Scientist: The site on this bacterial DUF2442 domain-containing protein mixes oily side chains with charged ones, so a nanobody has to bury the former without leaving the latter cut off from water or a partner. Which side chains suit it?

The target sequence: MLLDVVKVTPSEHRWLVLDFENGEKRCFDMRPLLDQKPWDRIKSATLFERVFIENGTVAWPGNIDIAPETLYDLSVPVPS

The starting nanobody: DVQLVESGGGLVQPGGSLRLSCAASGFTSSTVSVGWFRQAPGKEREFIGAINSGTSNTYYEVSEKGRFTISRDNSKNTLYLQMNSLRPEDTAVYYCAALRLVSRTELYMYWGQGTLVTVSS

Predicted structure:
């Protein structure tokens, strides 16, 4: 079953801090994607920081998003 | 591994339409998008548009302005490119491609073999 992202916080070095609906907190590195379409449109710090939650996942203005299963499977847990 | 096979290319007259197909297999959650590129003789490969995996949101290079539509069948095994109002400058080899995030820092683009579209009188 897919886990929704309920909160996103942009972080240093183009990482995203993600809170998932099951209570997990994870970090995802956006840097590999920022040279690829369509994520190259959000490469600037100003645009990257406009990230928000839409339909249970991470999105940016311009209909740019990432699947929540990608975010979950390829992120790292935030240690306690 | 991701496998991609394009089909549907051929000769079409200017103003005509053509639908390309891409049979796809091997997608996982690490497959972040799937889309279409093309390469005309003597030119660099150019991006047409893609579907973001999992969300099914589509986006297009601005220059394609409503002539091309990307879609996927209900099984998600076939990606389509509908091309309308074709022009001679659309003549190119069209590629289906899948972008995979193979590690937290490493991307890999999987390519099909391409299908030739010729737009000529």
């Amino acid at each position: 079953m897919l886990l929704d992202v309920v909160k996103v916080t942009p972080s240093e070095h183009r990482w995203l801090v993600l809170d998932f609906e099951n209570g997990e907190k994870r970090c995802f590195d956006m840097r590999p994607l920022l040279d690829q379409k369509p994520w190259d449109r959000i490469k600037s710090a100003t645009l990257f920081e406009r990230v928000f939650i839409e339909n249970g996942t991470v999105a940016w203005p311009g209909n740019i998003d990432i699947a929540p299963e990608t975010l979950y499977d390829l992120s790292v847990p935030v240690p306690s | 591994d991701v496998q991609l096979v394009e089909s549907g290319g051929g000769l079409v007259q200017p103003g005509g339409s053509l639908r390309l197909s891409c049979a796809a297999s091997g997608f996982t959650s690490s497959t972040v998008s799937v889309g279409w590129f093309r390469q005309a003789p003597g030119k660099e490969r150019e991006f047409i548009g893609a579907i973001n995996s999992g969300t099914s949101n589509t986006y297009y290079e601005v220059s394609e302005k409503g002539r091309f539509t990307i879609s996927r069948d209900n099984s998600k095994n076939t990606l389509y490119l509908q091309m309308n109002s074709l022009r001679p400058e659309d003549t190119a080899v069209y590629y289906c491609a899948a972008l995979r995030l193979v590690s937290r820092t490493e991307l890999y683009m999987y390519w099909g073999q391409g299908t030739l579209v010729t737009v000529s009188s």

Colleague: Every structure and binding change here is a computational prediction rather than a measurement. Numbering is sequential along each chain, not by an antibody scheme. Each round mutates the binder and compares it with the working design, the best so far.

Scientist: The first round puts arginine in place of Ser53 in CDR2 and tyrosine in place of Met109 in CDR3. The old residues graze target Ala67 and Gln36, respectively. Good or bad for binding?

Colleague: Good, by prediction, so both mutations enter the working design. Arg53 lies against target Glu69, forming a salt bridge, and hydrogen-bonds to target Thr70. Tyr109 hydrogen-bonds to target Gln36. Reaching these polar partners probably helps, though neither mutation can be credited alone.

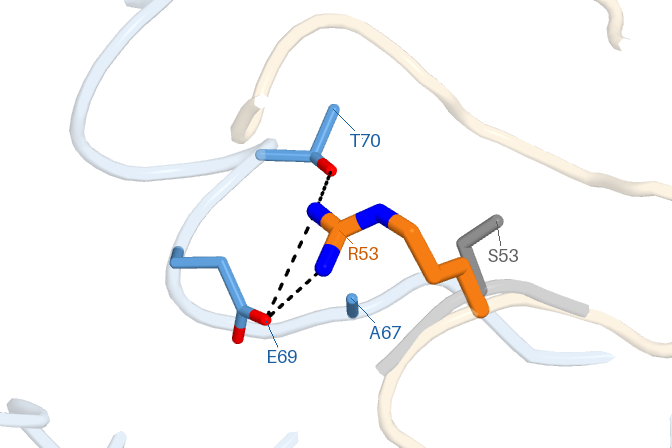
Arginine (orange) in place of binder Ser53 (gray), with target Ala67, Glu69 and Thr70 (blue). The close-ups each come from a single predicted structure, whose polar contacts are dashed; the text follows the consensus of the predictions, so the two can differ.

Scientist: Ser29 in CDR1 rests against target Glu69 and Asp73, hydrogen-bonding to Asp73 and, through backbone, to target Thr70. How does histidine in its place compare in affinity?

Colleague: It is predicted to fall short of the working design. Histidine keeps those contacts and binder Val32 meets target Thr70, but binder Arg53 loses its packing against target Glu69. The ring may crowd that area.

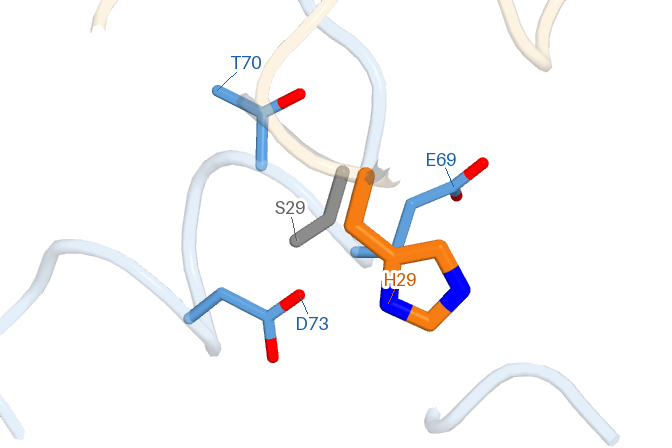
Histidine in place of binder Ser29, with target Glu69, Thr70 and Asp73.

Scientist: Take glycine in place of that same Ser29, plus tyrosine in place of Asn57, a CDR2 residue that touches and hydrogen-bonds to target Asp65. Would binding be weaker or stronger?

Colleague: Much weaker, the model predicts. No reliable bound arrangement emerges. Glycine removes a hydroxyl and tyrosine adds bulk, and either or both could be responsible.

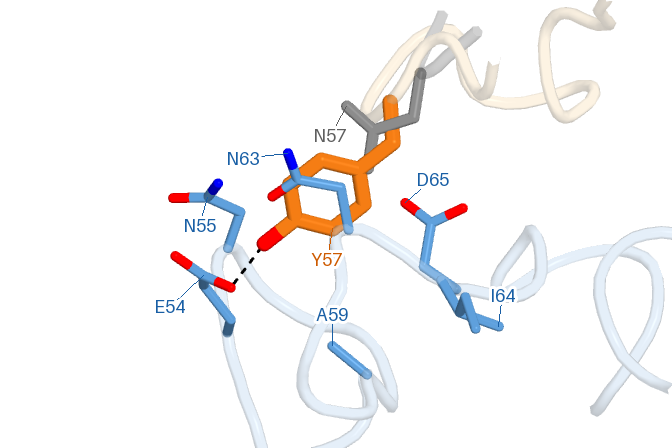
Tyrosine in place of binder Asn57, with target residues including Asn63, Ile64 and Asp65.

Scientist: Good or bad for binding: serine in place of Asn57, beside target Asp65?

Colleague: Good, as computed, and it is carried forward. Serine keeps the hydrogen bond without pressing against the aspartate. A compact donor may serve that carboxylate with less crowding.

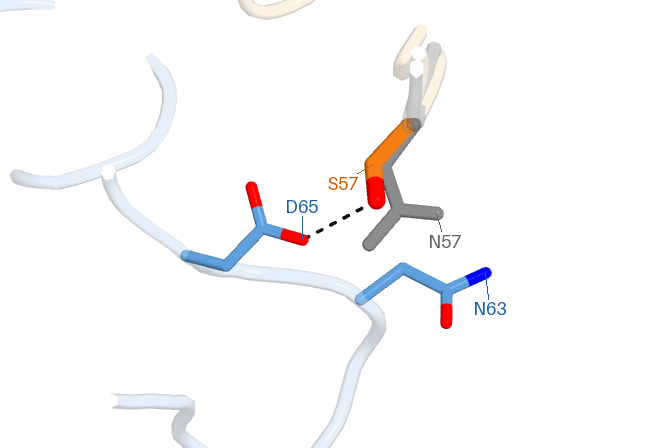
Serine in place of binder Asn57, with target Asn63 and Asp65.

Scientist: Binder Tyr109 hydrogen-bonds to target Gln36. How does valine in its place compare with the working design?

Colleague: It falls far short in predicted affinity, with no trustworthy structure to inspect. A short, branched side chain may lack the reach or support of the aromatic one.

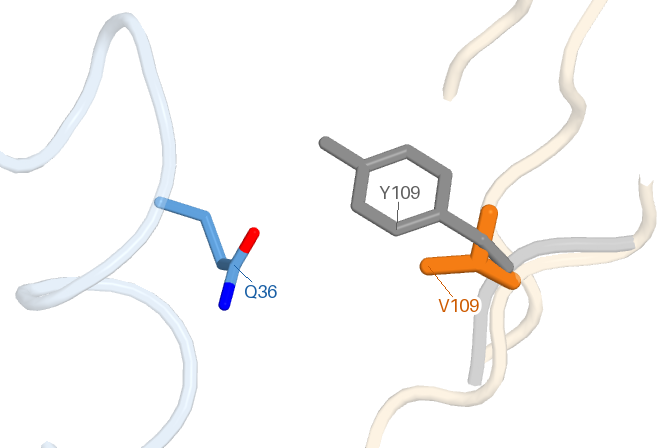
Valine in place of binder Tyr109, with target Gln36.

Scientist: Would histidine in place of Ser57, which hydrogen-bonds to target Asp65, make binding weaker or stronger?

Colleague: Weaker is the prediction. Histidine instead leans on target Asn63 and bonds to its backbone, while binder Tyr109 loses its bond to target Gln36. The new contacts seem a poor trade for the carboxylate.

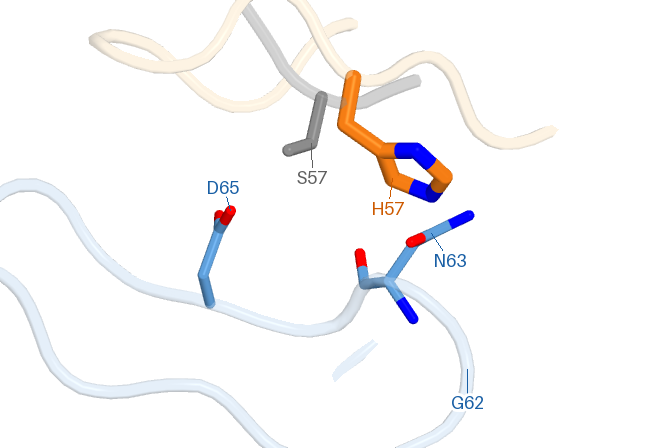
Histidine in place of binder Ser57, with target Gly62, Asn63 and Asp65.

Scientist: Is threonine in place of Ser29, against target Glu69, Thr70 and Asp73, good or bad for binding?

Colleague: Bad, in the model. The contacts all persist, so they don't explain it. As with histidine there, extra bulk may be unwelcome.

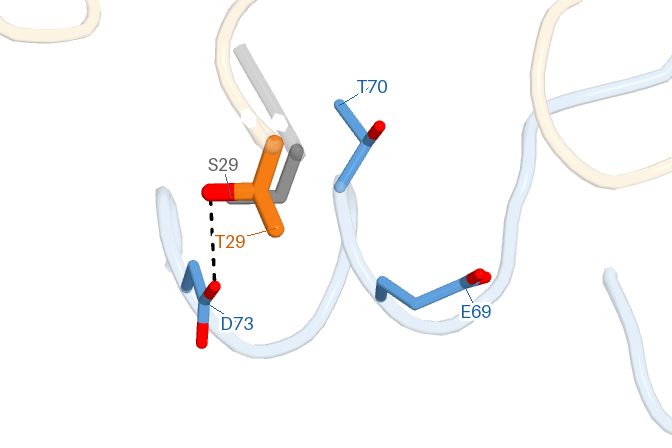
Threonine in place of binder Ser29, with target Glu69, Thr70 and Asp73.

Scientist: Thr55 in CDR2 sits against target Asp65 and hydrogen-bonds to it. I would like to know how asparagine in its place compares.

Colleague: Its computed binding is far below the working design's, and its placement on the target is uncertain. Asparagine can also donate hydrogen bonds, so threonine's shape and hydroxyl position may be what matter.

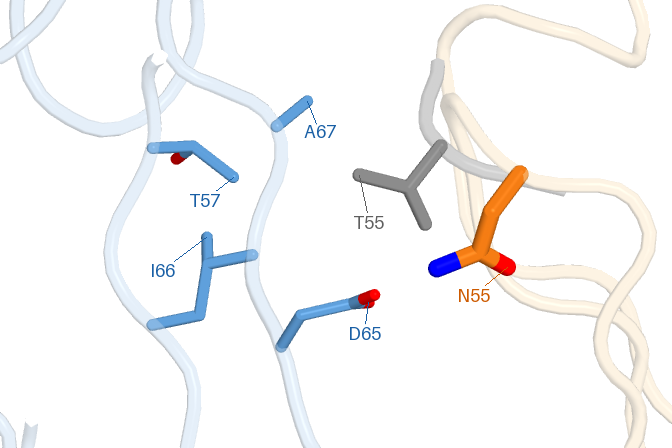
Asparagine in place of binder Thr55, with target Thr57, Asp65, Ile66 and Ala67.

Scientist: Ser33 in CDR1 only brushes target Trp39. Weaker or stronger with aspartate in its place?

Colleague: Weaker, as modelled. Aspartate settles against Trp39, and binder Thr58 gains a backbone hydrogen bond to target Asn63. However, binder Tyr59 and Leu101 lose their packing on target Lys37 and Pro32, respectively. Putting a charge against the indole probably costs hydration.

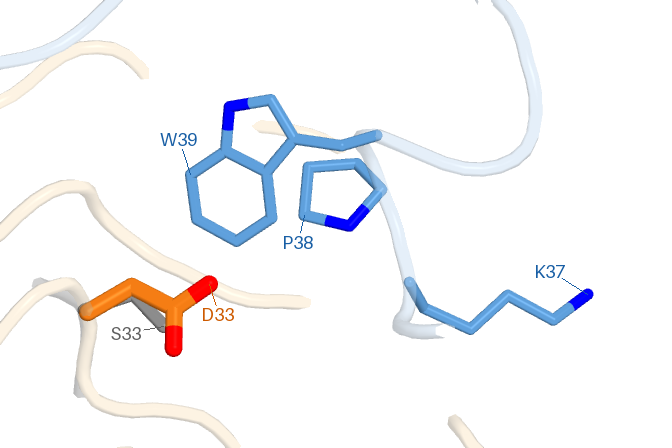
Aspartate in place of binder Ser33, with target Lys37, Pro38 and Trp39.

Scientist: Good or bad for binding: serine in place of Thr105, a CDR3 residue skimming target Asp29 and Pro32?

Colleague: Bad, by prediction. Serine grazes only Pro32, and binder Arg104 gains a hydrogen bond to the backbone of target Leu74. These changes offer no clear explanation.

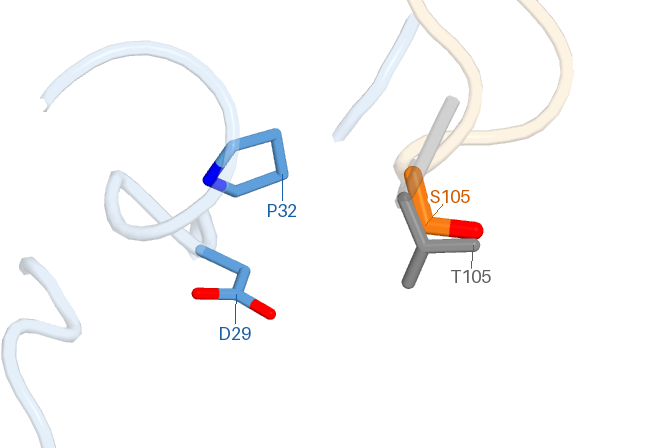
Serine in place of binder Thr105, with target Asp29 and Pro32.

Scientist: Leu101 in CDR3 nestles against target Phe28, Pro32 and Leu74. How does phenylalanine in its place compare in affinity?

Colleague: It is predicted to outperform the working design by a wide margin, and replaces it. The ring keeps those partners and adds target Leu33 and Thr70, probably filling this largely hydrophobic patch more completely. Binder Val32 also meets target Leu33, while binder Tyr109 loses its hydrogen bond to target Gln36.

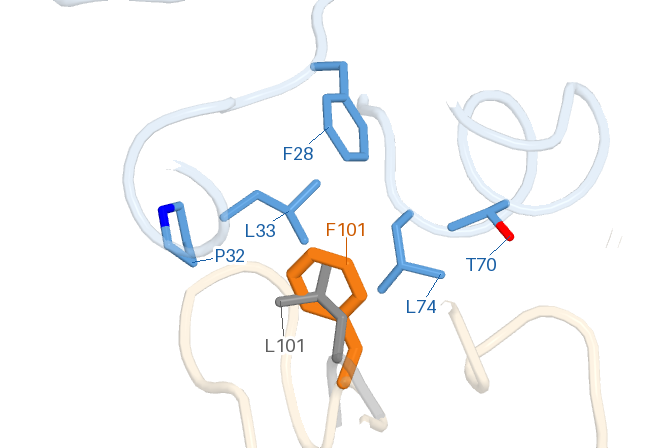
Phenylalanine in place of binder Leu101, with target Phe28, Pro32, Leu33, Thr70 and Leu74.

Scientist: Ser30 in CDR1 scarcely reaches target Leu74. Would aspartate in its place weaken or strengthen binding?

Colleague: Weaken it greatly, the model says. The contact stays marginal and doesn't account for that. A negative charge may be poorly suited beside a leucine on an acidic helix.

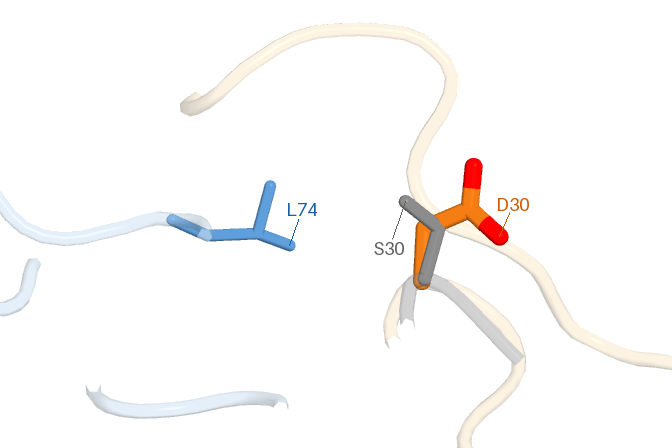
Aspartate in place of binder Ser30, with target Leu74.

Scientist: This round puts arginine in place of Asn52 in CDR2 and isoleucine in place of Leu107 in CDR3. Asn52 hydrogen-bonds to the backbone and side chain of target Asp65, and Leu107 lies on target Pro32 and Leu33. Good or bad?

Colleague: Very bad for predicted binding. The nanobody shifts, with Arg52 against target Asp73 and Ile107 lacking a stable partner. Binder Val32 leaves target Leu33, and binder Arg53 and Thr55 lose their hydrogen bonds to target Thr70 and Asp65. Arginine's length or isoleucine's branching could be responsible, but this round cannot separate them.

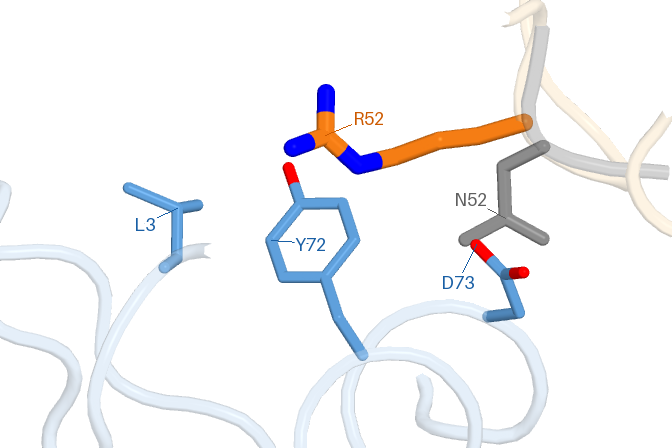
Arginine in place of binder Asn52, with target Leu3, Tyr72 and Asp73.

Scientist: Leu99 in CDR3 rests on target Gln36. How does phenylalanine in its place compare?

Colleague: It falls far short in computed affinity. The ring still meets Gln36, but binder Arg53 loses its bond to target Thr70, and binder Leu107 comes off target Leu33. Extra bulk here seems to disturb other contacts without finding new ones.

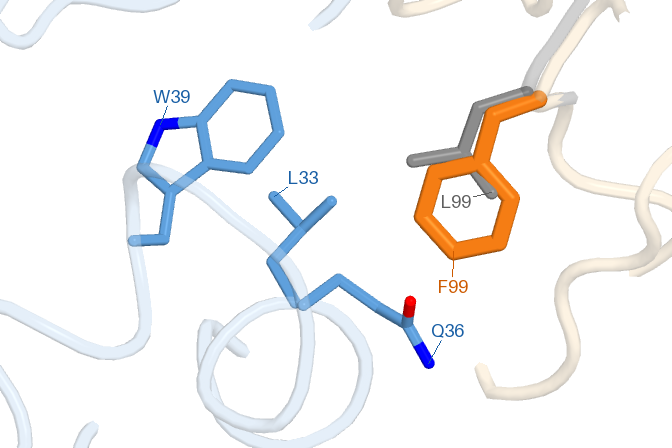
Phenylalanine in place of binder Leu99, with target Leu33, Gln36 and Trp39.

Scientist: Weaker or stronger with asparagine in place of Leu107, which covers target Pro32 and Leu33?

Colleague: Much weaker, by prediction. Asparagine merely grazes Pro32, and binder Arg104 ends up near the like-charged target Arg31. Binder Val32, Arg53 and Tyr59 lose contacts with target Leu33, Thr70 and Lys37, respectively. A polar amide probably covers this oily surface poorly.

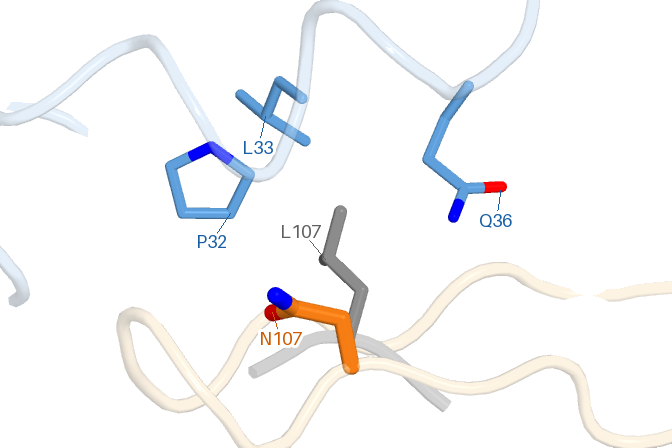
Asparagine in place of binder Leu107, with target Pro32, Leu33 and Gln36.

Scientist: Binder Tyr109 now only brushes target Gln36. Good or bad: leucine in its place?

Colleague: Very bad, as modelled. Leucine finds no lasting contact, the nanobody moves, and binder Asn52 and Arg53 lose their hydrogen bonds to target Asp65 and Thr70. Together with the valine result, this suggests that tyrosine supports the loop's shape, beyond any bond it makes.

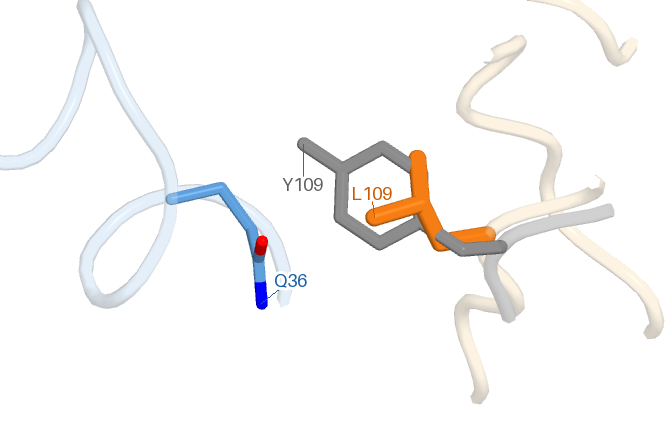
Leucine in place of binder Tyr109, with target Gln36.

Scientist: How does glycine in place of Asn52, which bonds to the backbone and side chain of target Asp65, compare with the working design?

Colleague: Its predicted binding falls far short. Glycine holds no steady contact, the nanobody shifts, and binder Thr55 and Ser57 also lose their hold on Asp65. The asparagine likely anchors that whole network.

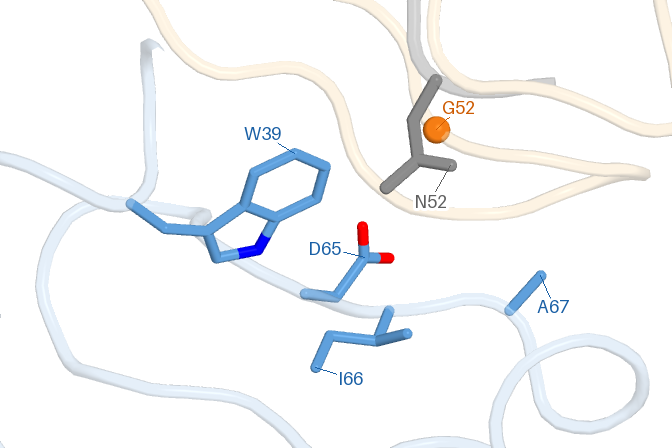
Glycine in place of binder Asn52, with target Trp39, Asp65, Ile66 and Ala67.

Scientist: Which design ranks highest overall?

Colleague: The one carrying Arg53, Ser57, Phe101 and Tyr109. It is predicted to bind far better than the start, with a confidently modelled interface.

Its sequence: DVQLVESGGGLVQPGGSLRLSCAASGFTSSTVSVGWFRQAPGKEREFIGAINRGTSSTYYEVSEKGRFTISRDNSKNTLYLQMNSLRPEDTAVYYCAALRFVSRTELYYYWGQGTLVTVSS

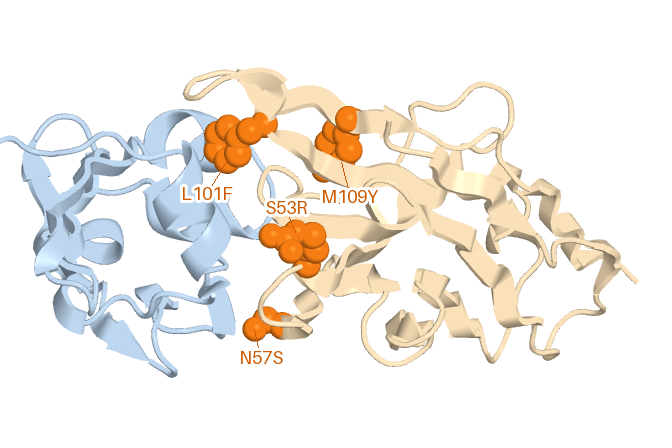
The final complex, with the target pale blue, the binder pale orange and side chains differing from the start as orange spheres.

Scientist: What does this target want from a binder?

Colleague: The predictions favor well-fitted hydrophobic side chains in CDR3: phenylalanine at 101 against the patch around target Phe28, Leu33 and Leu74, with leucines at 99 and 107. Tyrosine at binder position 109 beats valine or leucine despite little direct contact, and threonine beats serine at 105.

For the acidic surface, they favor binder Asn52, Thr55 and Ser57 as compact donors around target Asp65, and binder Ser29 beside target Asp73. Binder Arg53 complements target Glu69, though its benefit appears only jointly with Tyr109.

They argue against extra bulk at binder positions 29, 57 and 99, aspartate at 30 or 33, a polar amide at 107, and disturbing the donors at 52 and 55.